Interviewer: What surface of the target does this minibinder cover?

Designer: It covers a patch of loops, strands and helices on an NAD(+) diphosphatase from unclassified Candidatus Bathyarchaeota, using two of its own helices and a loop. All structures and binding effects here are computed, not measured.

Interviewer: The target sequence is: MKYCSYCGQDLRFKTLLDGSKEKYCSKCDHVFFDTSSPAVIVAVTNTNRILLTRSVGWVHPYWGLIAGHVKSGESAENAAIREVQEEVGLELFDLQLLKTYPLNNQNLLMIGFKAKTQQMHIEKSKELKNAAWFQLSGPLPLRPNSIASQVVDASQK

The starting binder, our first baseline, is: DDEEEEEAVDELLDVFGERYDFDRMTDEQIVAALLRHMAVLDEGYDEDSDRLARRVARRFRRRR

In silico complex, binder last:
Amino acid sequence: MKYCSYCGQDLRFKTLLDGSKEKYCSKCDHVFFDTSSPAVIVAVTNTNRILLTRSVGWVHPYWGLIAGHVKSGESAENAAIREVQEEVGLELFDLQLLKTYPLNNQNLLMIGFKAKTQQMHIEKSKELKNAAWFQLSGPLPLRPNSIASQVVDASQK
Amino acid sequence: DDEEEEEAVDELLDVFGERYDFDRMTDEQIVAALLRHMAVLDEGYDEDSDRLARRVARRFRRRR
């Protein structure tokens, strides 16, 4: 985090009473602690198919999984359900927590889930460029070594 | 190429210009909001994200 989320001023380090150095906005008198923001990433399957997506703004050819931030007061489980419903209109069952994945350069903690749906029809949101079902047995156009690829691998164990 | 980036800028502006009230945000606030969203979806792989987000903010200001 380089800028204050309230006013846009450059953050500078401030030494707190316990000796720790944290980012600080002098205009808002607000300390920004170095903690990760939680986000979910969800492998959604129907029978032998998996849902992959591409977001608007992507210029690369890879696909990924539904993902999104966990909102204040929201469980990661509810965030997974909500994100899938919002982006592709699918209702989930058999939601299972798989593993967590740090994304250090983005100050994120990605929380990996798998889930199933009985639906096949995708009601794609405007935030997605593409959304489609892929055969799990075939090649998947995921970025190599990505968190998405690791979540898919974990979902098949 | 420049044409693919121009389309990406237009897509981002169209989608997120309605989600956020860009008229009431500074350019840095617009950039921060876009980067926060893009980081989750693309796992931070696109090093051009900051440049793209700044182009969105500039494109928005020019159209006003």
């Amino acid at each position: 985090m380089k800028y204050c989320s309230y006013c846009g001023q450059d953050l500078r380090f401030k030494t707190l009473l316990d000796g720790s150095k944290e980012k600080y906005c002098s205009k808002c008198d607000h300390v920004f602690f170095d903690t990760s923001s939680p986000a979910v990433i969800v492998a959604v399957t129907n029978t032998n198919r998996i849902l992959l997506t591409r977001s608007v703004g992507w210029v690369h050819p890879y696909w990924g999984l539904i993902a999104g931030h966990v909102k204040s007061g929201e469980s990661a489980e509810n965030a997974a359900i909500r994100e899938v419903q919002e982006e592709v209109g699918l209702e989930l069952f058999d939601l299972q927590l798989l593993k967590t994945y740090p994304l250090n350069n983005q100050n994120l903690l990605m929380i990996g889930f798998k889930a199933k749906t009985q639906q096949m029809h995708i009601e794609k949101s405007k935030e997605l460029k593409n959304a489609a079902w892929f055969q799990l047995s075939g090649p998947l156009p995921l970025r190599p070594n990505s968190i998405a690829s690791q979540v898919v691998d974990a979902s098949q164990k | 190429d420049d044409e693919e980036e121009e389309e990406a800028v237009d897509e981002l502006l169209d989608v997120f210009g309605e989600r956020y009230d860009f008229d009431r945000m500074t350019d840095e606030q617009i950039v921060a909001a876009l980067l926060r969203h893009m980081a989750v979806l693309d796992e931070g792989y696109d090093e051009d994200s900051d440049r793209l987000a700044r182009r969105v903010a500039r494109r928005f200001r020019r159209r006003r």

Each mutant is compared with the baseline, the best design so far. What do the binder mutations L41K and D42T do together?

Designer: L41, in helix 2, touches target S55 and A67. Loop residue D42 contacts target W58, hydrogen-bonds to H60 and forms a salt bridge with R143. Predicted affinity is about unchanged. K41 gains a salt bridge to target E87 and a hydrogen bond to the A67 backbone, while T42 keeps only W58, so gains may offset losses.

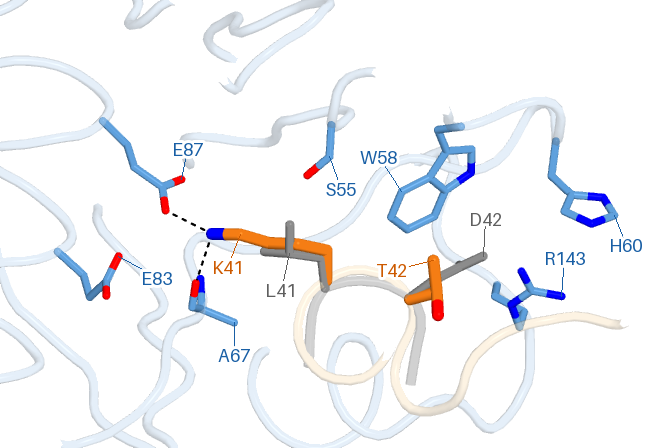
L41K and D42T, old side chains gray and new ones orange, with target residues including H60, E87 and R143 in blue. Throughout, dashed lines are the polar contacts of just the one model drawn; only those that persist from model to model count as bonds in the text.

Interviewer: What about E4D?

Designer: E4, in helix 1, grazes target V59. The mutation is expected to leave affinity much the same. The shorter acid also grazes V59, so probably little is at stake.

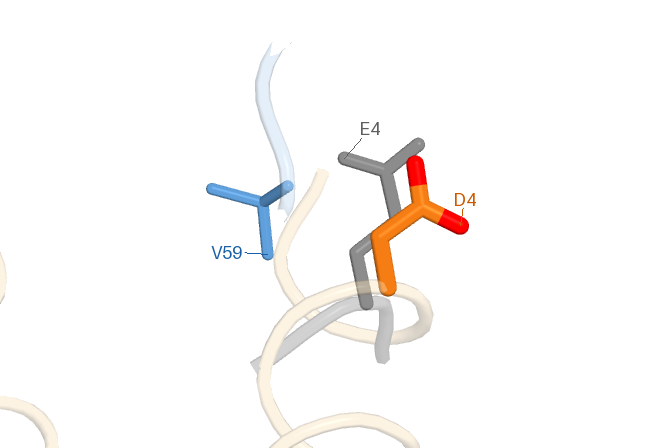
E4D beside target V59.

Interviewer: And L52I?

Designer: L52, in helix 3, scarcely reaches target G57. Expected affinity holds steady. Isoleucine only brushes G57 and V59, suggesting a peripheral position.

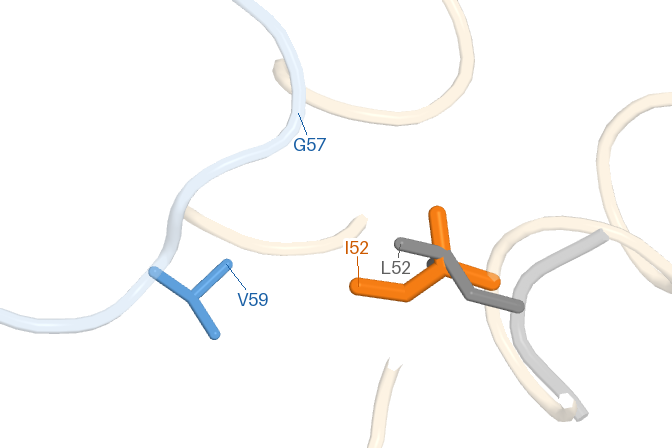
L52I with target G57 and V59.

Interviewer: How does R36Y fare?

Designer: R36, in helix 2, rests against target H69 and hydrogen-bonds to it through its own backbone. No real affinity change is predicted. Tyrosine preserves both interactions, which may explain the tolerance despite some packing lost elsewhere.

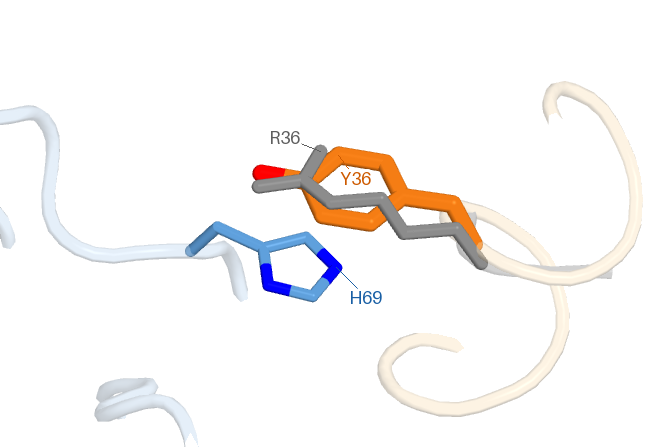
R36Y beside target H69.

Interviewer: What happens with L12Y?

Designer: L12, in helix 1, lies against target loop residues V56 and G57. This mutation is expected to reduce affinity. Tyrosine keeps G57 but loses V56, perhaps because a rigid ring fits this loop less well.

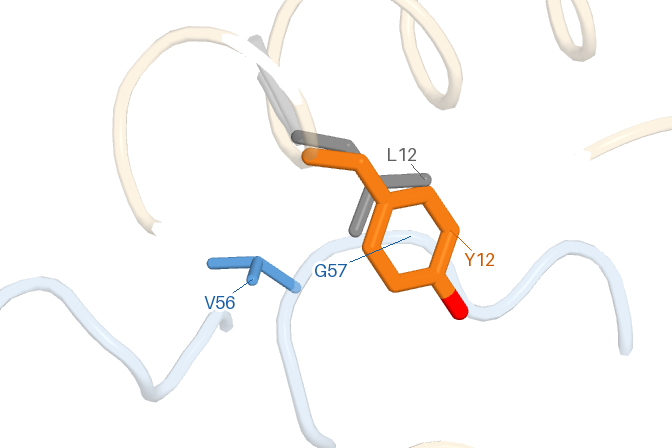
L12Y with target V56 and G57.

Interviewer: And V40F?

Designer: V40, in helix 2, sits among target A39, A67, G68, H69 and L108. Predicted affinity falls. Phenylalanine also reaches target M110, but the binder shifts, losing contacts with target Q106 and S55 and the hydrogen bond to H60. The ring probably needs too much room.

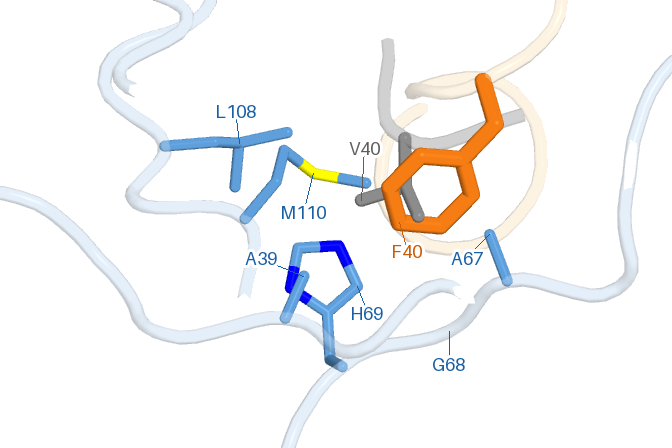
V40F among target A39, G68, H69, L108 and M110.

Interviewer: What does E43P do?

Designer: E43, in the binder's loop, touches target L103, S146 and I147 and hydrogen-bonds to the backbone of I147 and A148. The mutation is expected to enhance affinity, and this mutant becomes the baseline. Proline meets target M110 and I147, binder G44 gains a backbone hydrogen bond to target Q106, and binder Y45 reaches target H60, though some packing elsewhere disappears. Proline may stiffen the loop while offering a nonpolar ring to nonpolar neighbors.

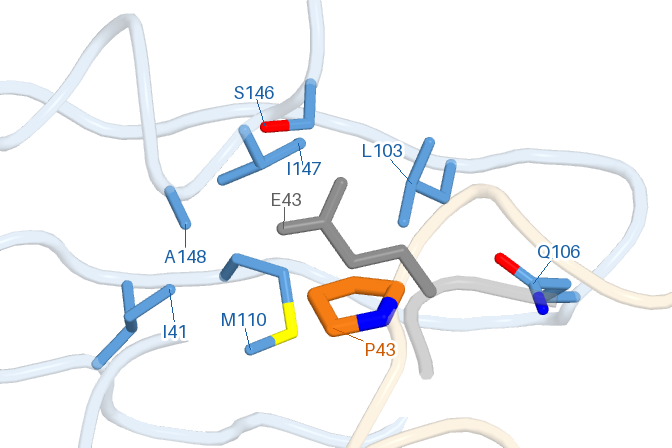
E43P with target L103, Q106, M110, I147 and A148.

Interviewer: What about V40Y on that baseline?

Designer: V40 now touches target A39, G68, H69 and M110. Tyrosine is expected to reduce affinity sharply. It adds target A67 and L108, but hydrogen bonds from binder E11 and G44 to the target vanish. As with phenylalanine, bulk here seems to disturb the surrounding interface.

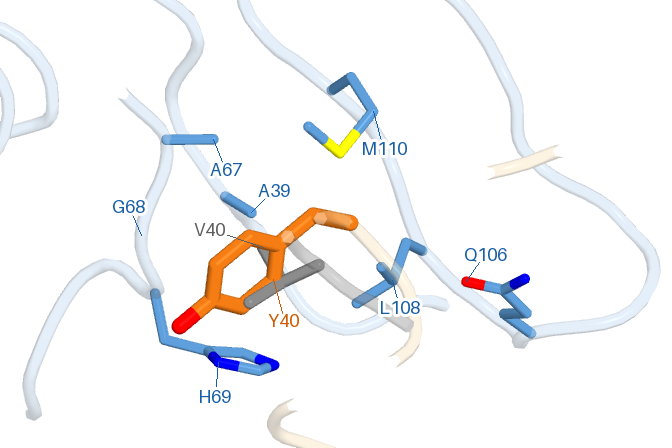
V40Y among target A39, A67, H69, L108 and M110.

Interviewer: And H37K?

Designer: H37, in helix 2, hardly reaches target E127. Enhanced affinity is predicted, so K37 joins the baseline. Lysine forms a salt bridge with E127, plausibly because it is longer and more reliably positive than histidine. Helix 1 also gains packing against target V56, K126 and K129.

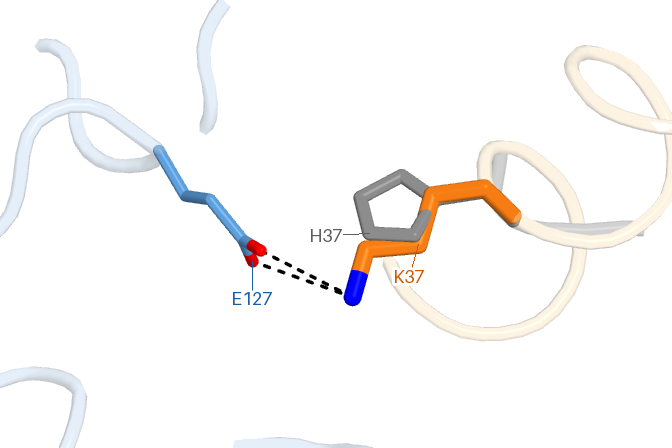
H37K beside target E127.

Interviewer: What about E11Y with Y45H?

Designer: E11, in helix 1, touches target V56, hydrogen-bonds to the G57 backbone and pairs with the charge of K129. Loop residue Y45 lies against target H60 and R143. Expected affinity drops steeply. Y11 retains only V56, while H45 loses H60 but hydrogen-bonds to R143. Either mutation, or both, could be responsible.

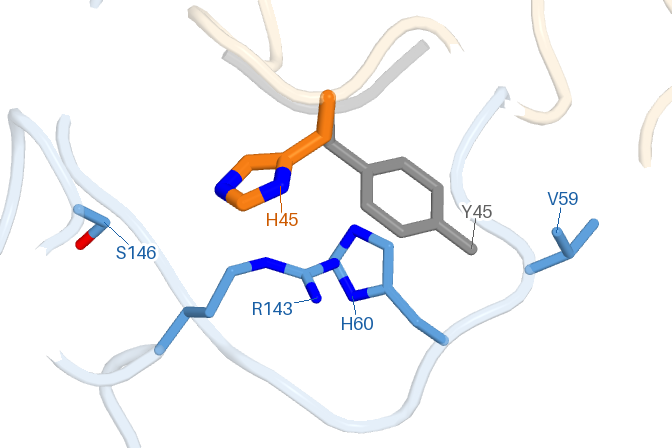
Y45H with target H60 and R143.

Interviewer: And E11W alone?

Designer: E11 starts with the same target partners, V56, G57 and K129. Tryptophan is expected to reduce affinity. It touches V56 and K129 without the hydrogen bond or salt bridge. A bulky aromatic may fit this site poorly.

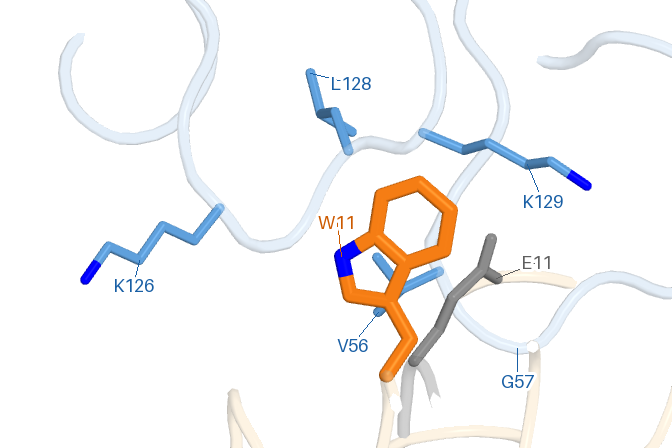
E11W with target V56, G57 and K129.

Interviewer: How does L12A compare?

Designer: L12 contacts target V56 and G57. The predicted loss of affinity is large. Alanine scarcely reaches either, and neighboring binder E11 loses its links to target G57 and K129. Leucine probably helps seat this stretch of helix.

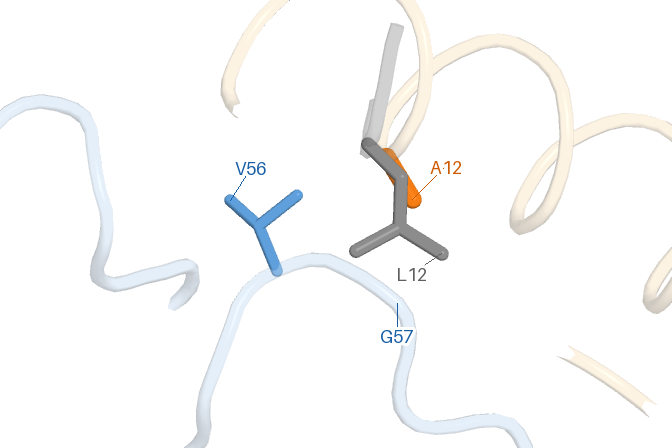
L12A with target V56 and G57.

Interviewer: What do F16R and D42N do together?

Designer: F16, in helix 1, leans on target E127, and D42 engages target W58, H60 and R143. The pair is expected to reduce affinity greatly. No reliable binding arrangement emerges, so contacts cannot explain the result, and neither mutation can be singled out.

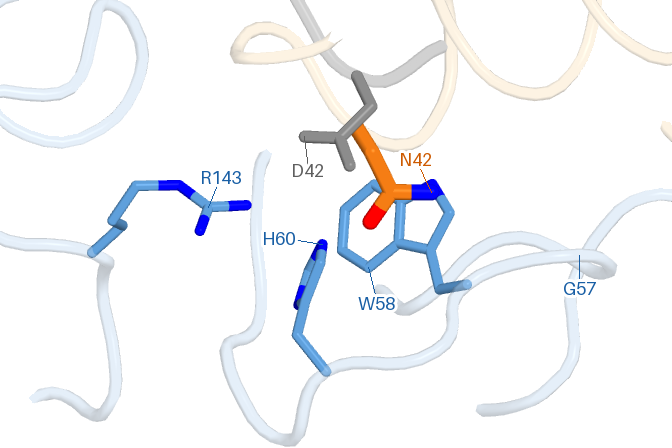
D42N, overlaid on the baseline's pose, with target W58, H60 and R143.

Interviewer: And L35V with L41V?

Designer: Both are in helix 2, where L35 has no consistent target partner and L41 touches target S55. Together they are expected to enhance affinity, and both enter the baseline. The valines show the same contact pattern, while binder E4 settles against target V59. That says little about why the pair helps or which mutation matters.

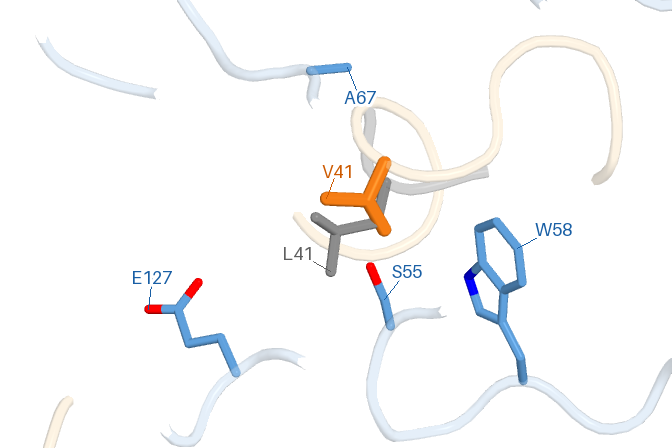
L41V with target S55, W58, A67 and E127.

Interviewer: What about E11D?

Designer: E11 still touches target V56 and bonds with G57 and K129. Modelled affinity stays about level, and E11 remains. Aspartate keeps only V56, so those polar bonds appear dispensable. That points toward bulk as the trouble with tryptophan.

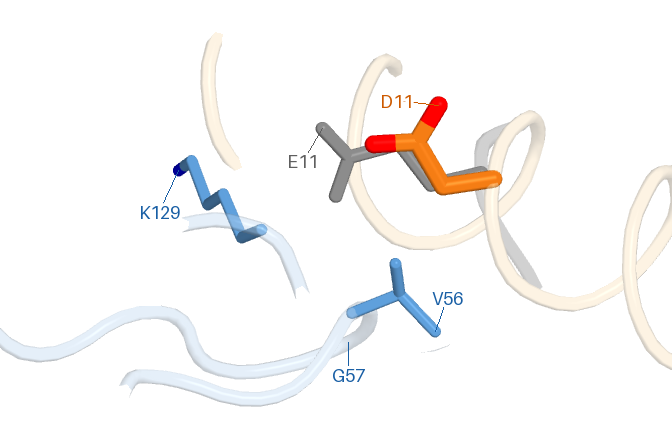
E11D with target V56, G57 and K129.

Interviewer: And P43D?

Designer: P43 rests on target M110 and I147. Reduced affinity is expected. Aspartate keeps I147 and hydrogen-bonds to the target's A148 backbone, but M110 is lost, as is binder G44's bond to target Q106. With both acids trailing proline, loop shape and nonpolar packing likely count for more here.

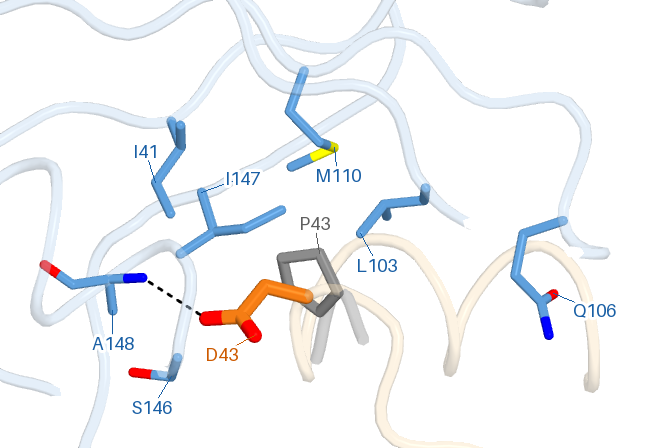
P43D with target Q106, M110, I147 and A148.

Interviewer: How do L12F and E28D fare?

Designer: L12 touches target V56 and G57, while E28, in helix 2, makes no lasting target contact. Predicted affinity is far lower. D28 also lacks a partner, and F12 loses V56, as tyrosine does. The ring is the likelier cause, though this mutant does not isolate it.

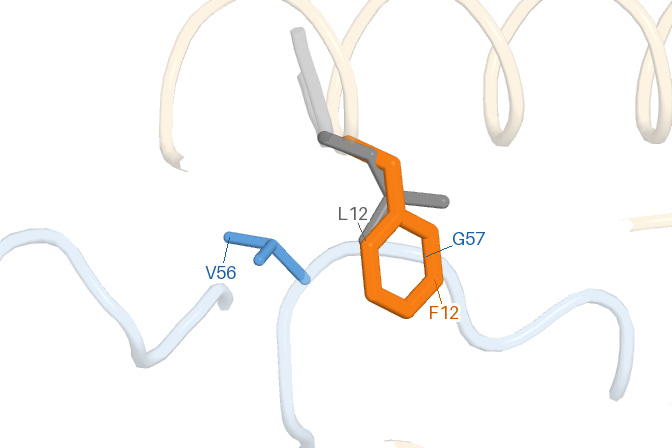
L12F with target V56 and G57.

Interviewer: What does E4S do?

Designer: E4 now lies against target V59. Affinity is expected to stay similar, so the baseline stands. Serine only skims V59, suggesting that this contact contributes little.

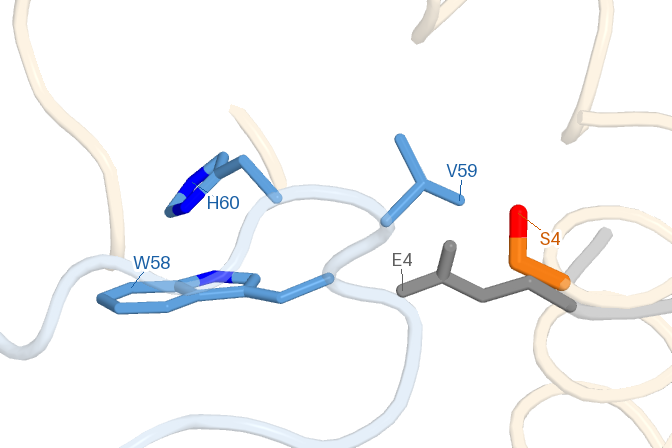
E4S with target W58, V59 and H60.

Interviewer: Which design comes out best overall?

Designer: The one carrying L35V, H37K, L41V and E43P. Together they are expected to enhance affinity greatly over the start, and the interface is modelled with confidence.

Its sequence is: DDEEEEEAVDELLDVFGERYDFDRMTDEQIVAALVRKMAVVDPGYDEDSDRLARRVARRFRRRR

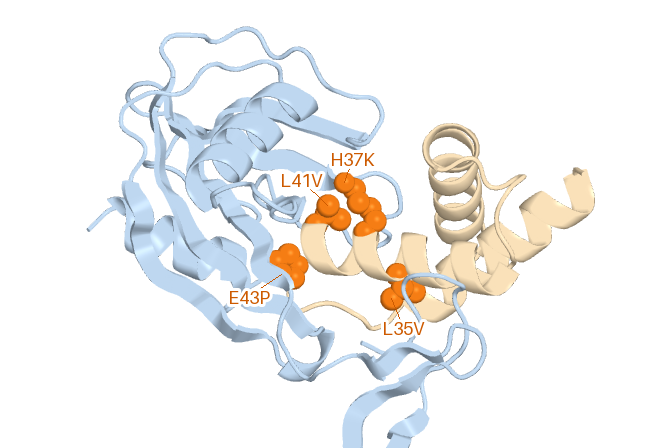
The final complex, target pale blue and binder pale orange, with side chains that differ from the start as orange spheres.

Interviewer: So what does this target want from a binder?

Designer: The predictions favor a medium aliphatic side chain, leucine, at binder position 12 against target V56 and G57, and a positive lysine at 37 facing target E127. They favor a compact valine at 40 over target G68 and H69, and proline at 43 against target M110 and I147. Valines at 35 and 41 are supported only as a pair. Binder D42 and Y45 engage target H60 and R143 and seem worth keeping, though neither is changed alone.

Binder positions 4, 36 and 52 tolerate the substitutions tried, and 11 accepts either acid. The predictions argue against aromatic rings at 11, 12 and 40, alanine at 12, and an acid at 43.